# Recognizing a Charged Helical Surface with an Antibody Fv

A protein surface that mixes charged and nonpolar side chains poses a double problem: a binder must cover the hydrocarbon without stripping water from charges it cannot pair. The target here, a helix-turn-helix domain-containing protein from Burkholderia, presents such a surface across its helices and loops.

Target sequence: MSLHHENLAWEIELPSVKKIVLLAIARAANLNNRECCPSVQHLAFKCGLSESAVRSGIEALVELGLLEVMKVPGKGRVYRVMLGVEQPA

Starting Fv: VH: QVQLVQSGGEVKKPGASVKVSCKASGYTFTVYVISWVRQAPGQGLEWMGWIVPLNRRTNYEQKFQGRVTMTTDTSTGTAYMELRSLTSDDTAVYYCARFDPELEEFSDDDPRAVWGQGTTVTVSS VL: DIQLTQSPDSLAVSLGERATINCKSSQSVYNDFTKKNKLAWYQQKPGQPPKLLIYWASTRASGVPDRFSGSGSGTDFTLTISSLQAEDVAVYYCQQSLNMPYTFGGGTKVDIK

This is the structural model for those sequences.
Amino acid sequence: MSLHHENLAWEIELPSVKKIVLLAIARAANLNNRECCPSVQHLAFKCGLSESAVRSGIEALVELGLLEVMKVPGKGRVYRVMLGVEQPA
Amino acid sequence: QVQLVQSGGEVKKPGASVKVSCKASGYTFTVYVISWVRQAPGQGLEWMGWIVPLNRRTNYEQKFQGRVTMTTDTSTGTAYMELRSLTSDDTAVYYCARFDPELEEFSDDDPRAVWGQGTTVTVSS
Amino acid sequence: DIQLTQSPDSLAVSLGERATINCKSSQSVYNDFTKKNKLAWYQQKPGQPPKLLIYWASTRASGVPDRFSGSGSGTDFTLTISSLQAEDVAVYYCQQSLNMPYTFGGGTKVDIK
Repeated sequence: MSLHHENLAWEIELPSVKKIVLLAIARAANLNNRECCPSVQHLAFKCGLSESAVRSGIEALVELGLLEVMKVPGKGRVYRVMLGVEQPA
Repeated sequence: QVQLVQSGGEVKKPGASVKVSCKASGYTFTVYVISWVRQAPGQGLEWMGWIVPLNRRTNYEQKFQGRVTMTTDTSTGTAYMELRSLTSDDTAVYYCARFDPELEEFSDDDPRAVWGQGTTVTVSS
Repeated sequence: DIQLTQSPDSLAVSLGERATINCKSSQSVYNDFTKKNKLAWYQQKPGQPPKLLIYWASTRASGVPDRFSGSGSGTDFTLTISSLQAEDVAVYYCQQSLNMPYTFGGGTKVDIK
């Protein structure tokens, strides 16, 4: 859980679904490794969105490079927050 | 209203390069992917690649890898596509497009897909 | 790469009649995470850019008339124009956005009989 990553997410201008999903994931992310694995059901609850909207929002954030997704045995989908990461030239 | 306006048509000789511009307006430029698609005369649509202006990430279709460079200027809200080492097979209309295939449209003011008007590039000797 | 095959290549339909266009993909375009078929339909008139009609196989884009509908899943998709109007004369393309490179079908030209 990290307020640091959430504060970085607030600084990105995004459409509402992308924004609230990013904020929820960034808040859940560990400060040091940027990772979390909240369920879609839990994110839907926190964001006030349908599960469909959450799933779509996650894939849109991955397309933008703001999230990475890893499938980890025993954990399912792990999200890595890519905020404050130096961008390649 | 969301708009993409492209630079004018060009005539090039084989071996030259072309750089097409795409000026975006009416939305936050940095947080939407810009795709480039071309269409040879009488032919279908061919996806070339995309760029994310926020972080300049690109993904190019394999046949263009090494010949294409996609860039952005966020201060002007403009995307660019440069294609090098032109041949007559590169004669086409080149489009820029903004897609958001992952999200449902919220209103008419945020359309899911917007296309530029196209830029005709003719490569002839 | 995911290849899309459209049929027929051309189609002539009387005004007010139903036009049906098929698109078949070489592999499923279903995203098992989002639960959406990543298939879109575009309309293109001569000298104009493509215009989005349908996304997610069956969702009509904003401002698109009710006579346009999409159906299908997995690998087999259909665009239907329930009552062809004169302004519907165009070339129609399917497109997949599941995997890079995104690919288009070869197009179907629709004319009035």

All structures and binding outcomes here are computed predictions, not experimental measurements. Numbering is sequential along each chain and follows no antibody convention. Binder residues are marked VH or VL, and unmarked residues belong to the target. Each round is compared with the baseline, the best design so far.

## The heavy-chain loops

Round 1 makes the swaps VH T28→L and VH V33→L in CDR-H1, with VH E105→P in CDR-H3. The design is predicted to bind more tightly and becomes the baseline. VH L28 gives up threonine's hydrogen bond to E13 but still rests against it. VH L33 only grazes E63 and L64, whereas valine lay against E63, and VH position 105 has no lasting contact before or after. Proline may stiffen the loop, but the contacts do not explain the gain.

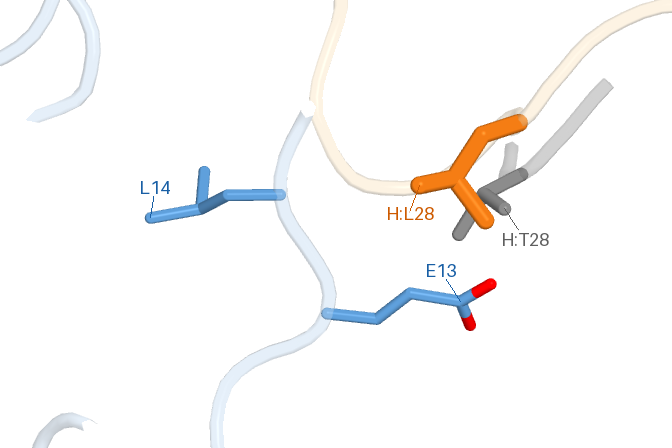
VH T28→L beside target E13 and L14, with the old side chain gray, the new one orange and target residues blue. Each close-up shows one of several predicted models, with close polar atoms joined by dashes; the text follows the consensus of the predictions, so the two can differ.

Round 2 pairs VH V52→K in CDR-H2 with VH D100→S in CDR-H3. Binding is predicted to be weaker, so the baseline stands. Serine removes a negative charge near E63, and lysine hydrogen-bonds to that residue's backbone. However, valine's nonpolar contact with L64 disappears, as does the hydrogen bond from VH N55 to the L64 backbone. These losses plausibly outweigh the gains.

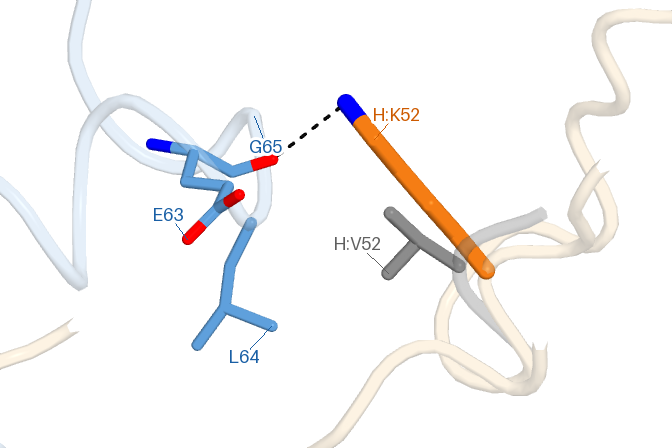
VH V52→K with target E63, L64 and G65.

## The CDR-H1 and CDR-L1 patches

Round 3 combines VH V31→K in CDR-H1, VH R57→T in CDR-H2 and VL Y102→L in CDR-L3. This variant is predicted to bind far more weakly and is dropped. In the baseline, VH V31 lies against L14, VH R57 hydrogen-bonds to the backbone of V62 and E63, and VL Y102 skims E63. Threonine probably cannot match arginine's reach, but the variant cannot be placed reliably on the target, so its contacts are unknown.

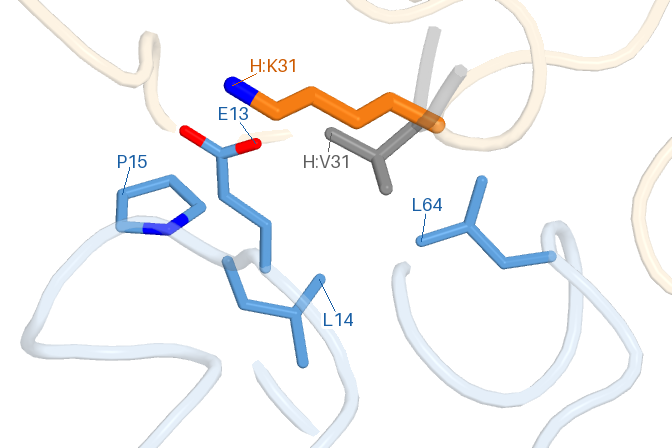
VH V31→K with target E13, L14, P15 and L64.

Round 4 introduces VH L28→M alongside VL D32→G and VL F33→I in CDR-L1. Predicted binding is far weaker, and none is kept. In the baseline, VH L28 meets E13 and VL D32 brushes K71. VL F33 nestles among V40, R55, I58 and R77, with a backbone hydrogen bond to R55. Isoleucine may fill that site poorly, and glycine may loosen the loop, though no dependable structure emerges to show either effect.

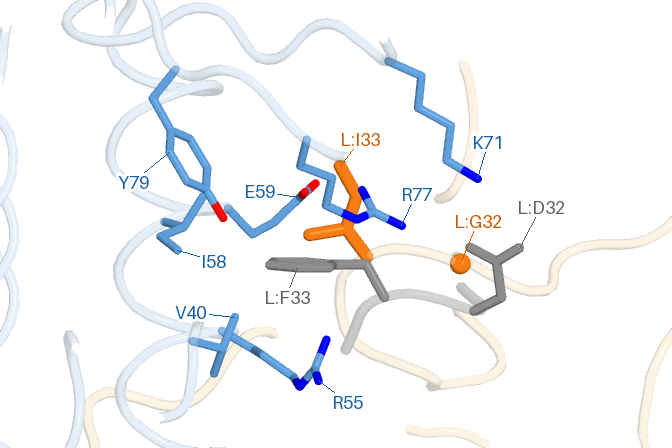
VL F33→I and VL D32→G with target V40, R55, I58, E59, K71, R77 and Y79.

Round 5 brings VH V31→Q, VL N31→S and VL Y102→I. The Fv is again predicted to bind far more weakly and is set aside. The original residues touch L14, hydrogen-bond to E59 and skim E63, respectively, while the new arrangement is uncertain. Like round 3, this round puts a long polar residue at VH 31 and an aliphatic one at VL 102, so either could contribute.

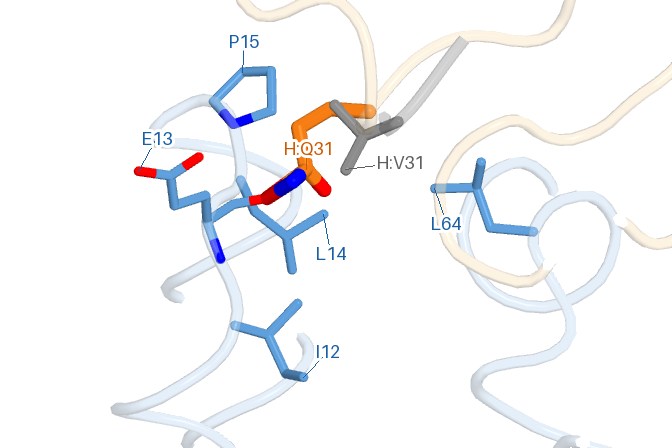
VH V31→Q with target I12, E13, L14, P15 and L64.

## The light chain along the R55 helix

Round 6 tries VH R56→S in CDR-H2 and VL T34→I in CDR-L1. Predicted binding is about the same, leaving the baseline in place. Isoleucine adds R55 to threonine's contact with E59, while VH position 56 makes no steady contact. VH E102 now sits near the like-charged E63, which might offset the added packing.

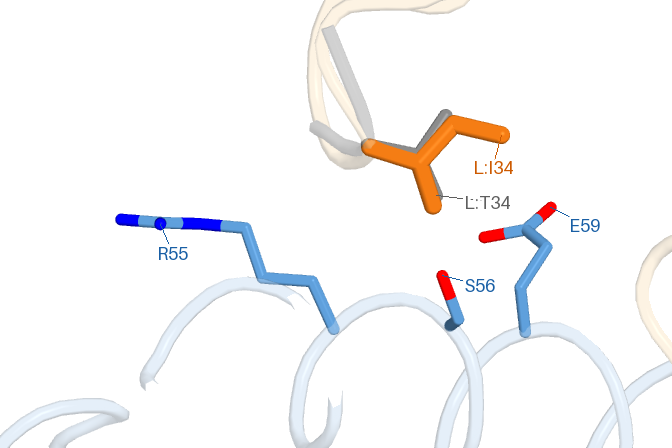
VL T34→I with target R55, S56 and E59.

Round 7 repeats VL T34→I, now with VL P101→R and VL Y102→R in CDR-L3. The result is predicted to bind more tightly, and all three swaps carry forward. VL I34 again spans R55 and E59, whose hydrocarbon stems can support a nonpolar neighbor. VL 101 remains out of contact and VL 102 still only skims E63, but VL M100 now settles against that glutamate. The arginines may reposition the loop or complement nearby acids, although neither is tested alone.

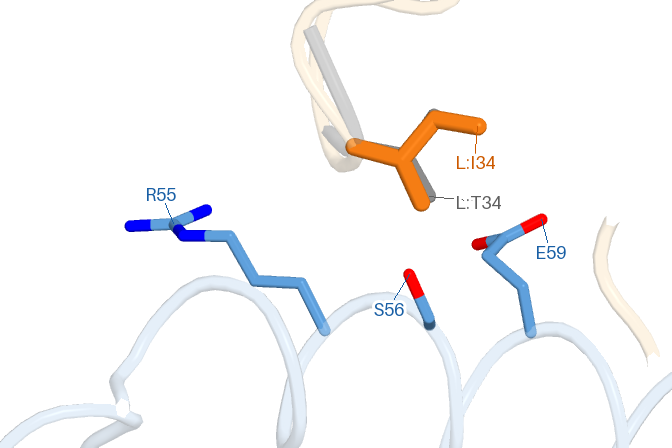
VL T34→I beside target R55, S56 and E59.

Round 8 makes VH R56→V, VL K35→M and the reversal VL R102→Y. Predicted binding hardly moves, and the baseline stays. Methionine replaces a like charge near R55 with a packing contact, and VH E102 gains contact with E59. The departing arginines take with them only faint contacts, with A89 and E63. Arginine at VL 102 thus seems dispensable in this combination.

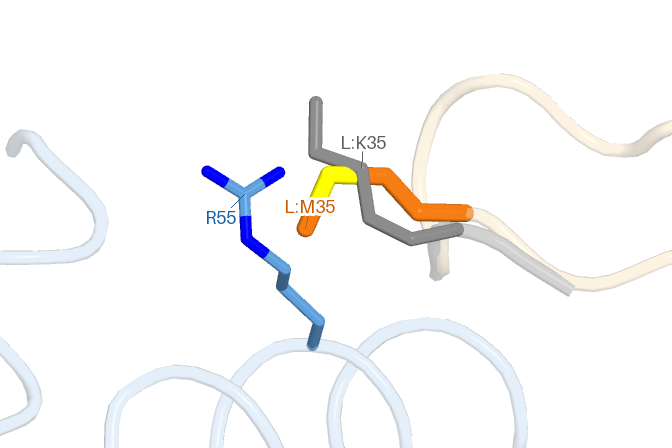
VL K35→M beside target R55.

## CDR-H3 and the surface around K18

Round 9 couples VH V31→S with VH D100→H. The design is predicted to bind about as tightly as before and is not adopted. Serine retains contact with L14, adds P15, and hydrogen-bonds to the E13 backbone and, through its own backbone, to K18. Histidine removes the acid near E63, but VH E104 loses its salt bridge with K18. Gains and losses may cancel.

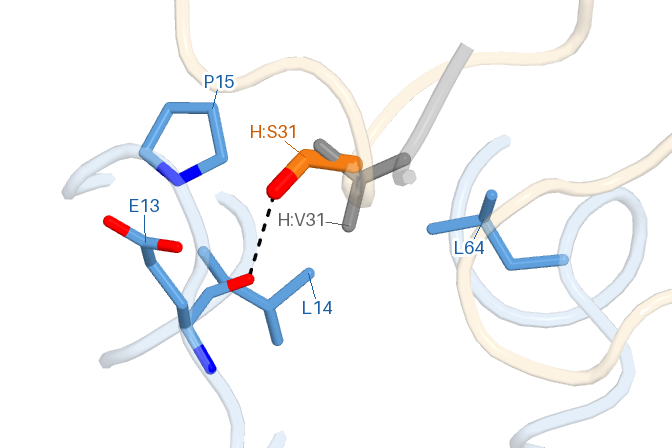
VH V31→S with target E13, L14, P15 and L64.

Round 10 introduces VH R57→I, VH L103→G and VL I34→V. There is little change in predicted binding, and none in the baseline. VH I57 forfeits arginine's hydrogen bond to the E63 backbone, and glycine loses leucine's contact with A60. VL V34 still covers R55 and E59. Compensation may come from VH L33 settling against E63 and VH D100 no longer lying close to it.

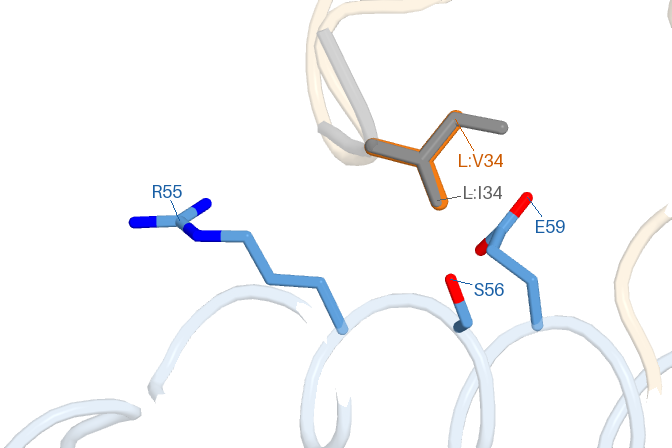
VL I34→V with target R55, S56 and E59.

Round 11 combines VH L28→T, VH L33→I and VH L103→P. Predicted binding stays level, so the swaps are not retained. Threonine keeps the E13 contact, and isoleucine meets E63 more fully. Proline exchanges A60 for V17, K18 and S56, a broader footprint perhaps offset by loss of the salt bridge between VH E104 and K18.

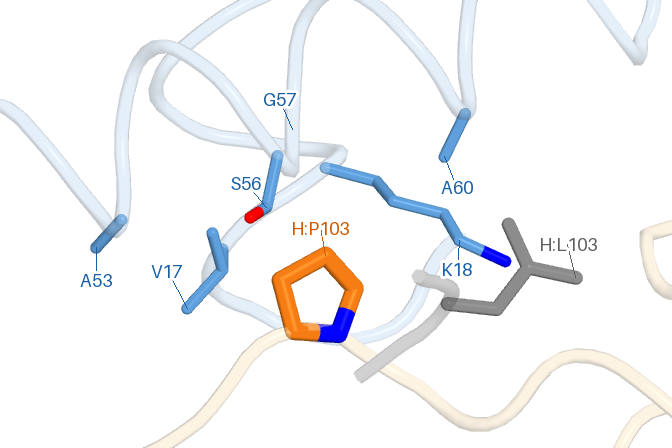
VH L103→P, with the old binder laid onto the new pose, among target V17, K18, A53, S56, G57 and A60.

Round 12 pairs VH L103→P with VL L98→F in CDR-L3. Tighter binding is predicted, making this the baseline. Proline leaves A60 to lie against V17, K18, S56 and G57. VH E104 again loses K18, but this time VH E102 takes over the salt bridge and touches P15, while VH L28 reaches L14. That replacement bridge may explain the difference from round 11. VL 98 makes no lasting contact in either form, so any contribution is probably indirect.

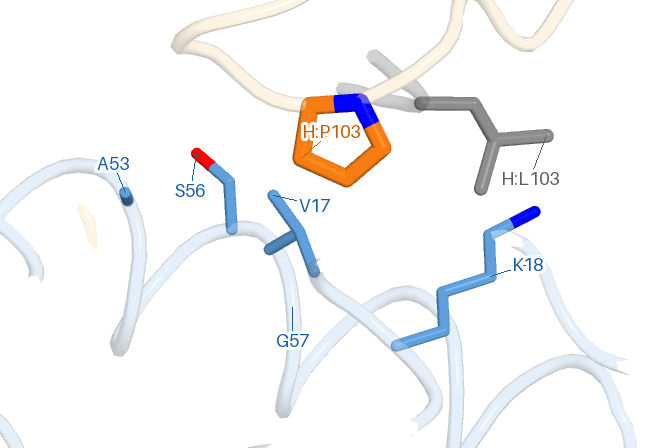
VH L103→P, with the old binder laid onto the new pose, among target V17, K18, A53, S56 and G57.

## The acidic residues of CDR-H3

Round 13 makes VH D100→N, VL K35→E and VL S97→Y. Predicted binding is essentially unchanged, and the baseline holds. Like-charge pairings with E63 and R55 vanish, but none of the new residues engages the target. VH E104 regains K18, while VH L28 loses L14, VH E102 loses P15 and VH V31 loses its backbone hydrogen bond to K18, suggesting an even trade.

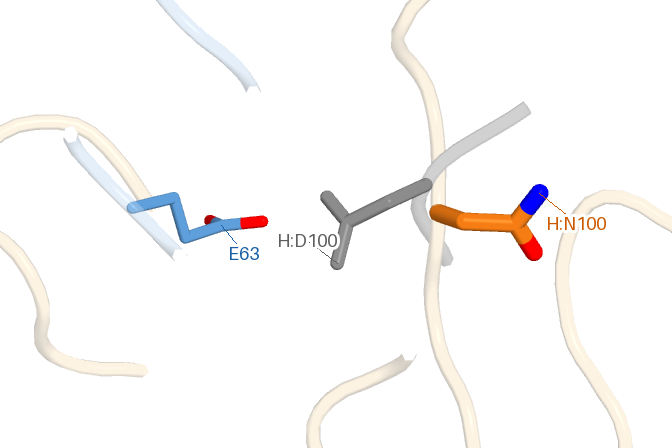
VH D100→N beside target E63.

Round 14 joins VH D100→N to VH E102→D. This design is predicted to bind more weakly and is discarded. Asparagine again removes the charge near E63. Aspartate keeps the K18 salt bridge but lies against K18 instead of P15, while VH P103 loses K18 and VL F33 loses E59. Since round 13 tolerates the asparagine, the shorter acid is the likelier cause.

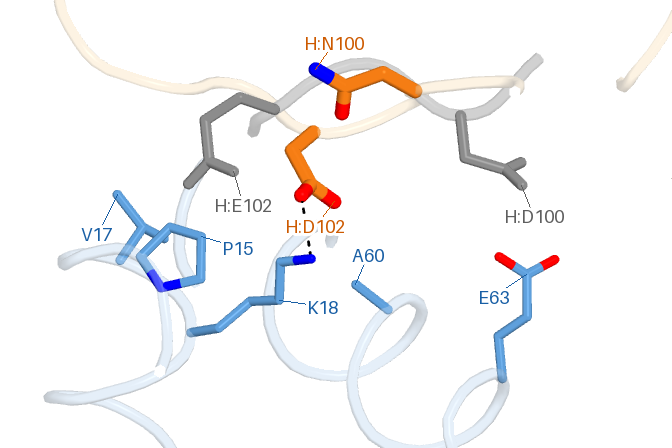
VH E102→D and VH D100→N with target P15, V17, K18, A60 and E63.

Round 15 tries VH D100→N and VH E102→D together with VH D109→E. Weaker binding is again predicted, and the baseline remains. Neither VH N100 nor either acid at VH 109 holds a target contact. VH D102 bridges to K18 but lacks glutamate's contact with P15, and VH P103 again loses K18. Preserving charge apparently does not preserve fit.

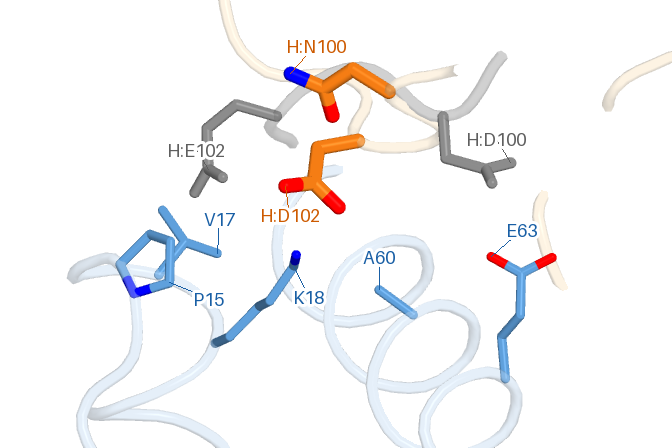
VH E102→D and VH D100→N beside target P15, V17, K18, A60 and E63.

## The whole interface

The best design comes from round 12 and is predicted to bind far more tightly than the start. Its VH carries T28→L, V33→L, L103→P and E105→P, and its VL carries T34→I, L98→F, P101→R and Y102→R.

Final Fv: VH: QVQLVQSGGEVKKPGASVKVSCKASGYLFTVYLISWVRQAPGQGLEWMGWIVPLNRRTNYEQKFQGRVTMTTDTSTGTAYMELRSLTSDDTAVYYCARFDPEPEPFSDDDPRAVWGQGTTVTVSS VL: DIQLTQSPDSLAVSLGERATINCKSSQSVYNDFIKKNKLAWYQQKPGQPPKLLIYWASTRASGVPDRFSGSGSGTDFTLTISSLQAEDVAVYYCQQSFNMRRTFGGGTKVDIK

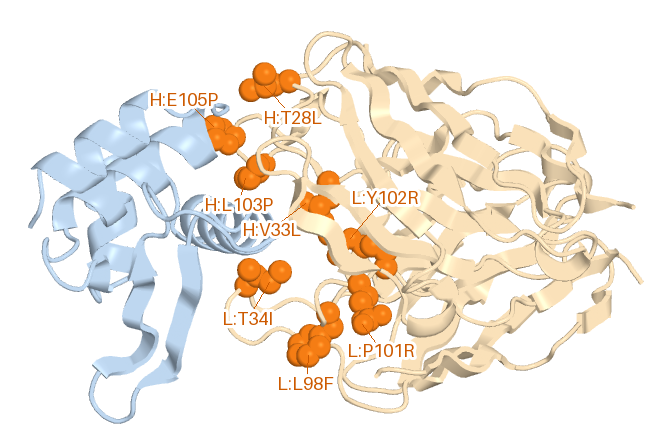
The final complex, with the target pale blue, the binder pale orange and side chains that differ from the start as orange spheres.

The predictions favor nonpolar coverage supported by well-placed polar partners, though every swap is judged alongside others. Along the R55 helix, this means an aromatic ring at VL 33, a branched aliphatic residue at VL 34, and a hydrogen bond from VL N31 to E59. Near the helix end, VH V52 covers L64 while VH N55 bonds to its backbone, and VL M100 and VL R102 meet E63, the latter through a salt bridge in the final model.

From E13 to K18, the favored combination is leucine at VH 28, a small residue at VH 31, glutamate at VH 102 to reach both P15 and K18, and compact proline at VH 103.

The changes to avoid are those associated with weaker predicted binding: long polar residues at VH 31, lysine at VH 52, a shortened acid at VH 102, aliphatic residues at VL 102 and loss of the VL 33 ring. Removing like charges near E63 or R55 brings no predicted gain in the combinations tried, so preserving the surrounding fit appears to matter more.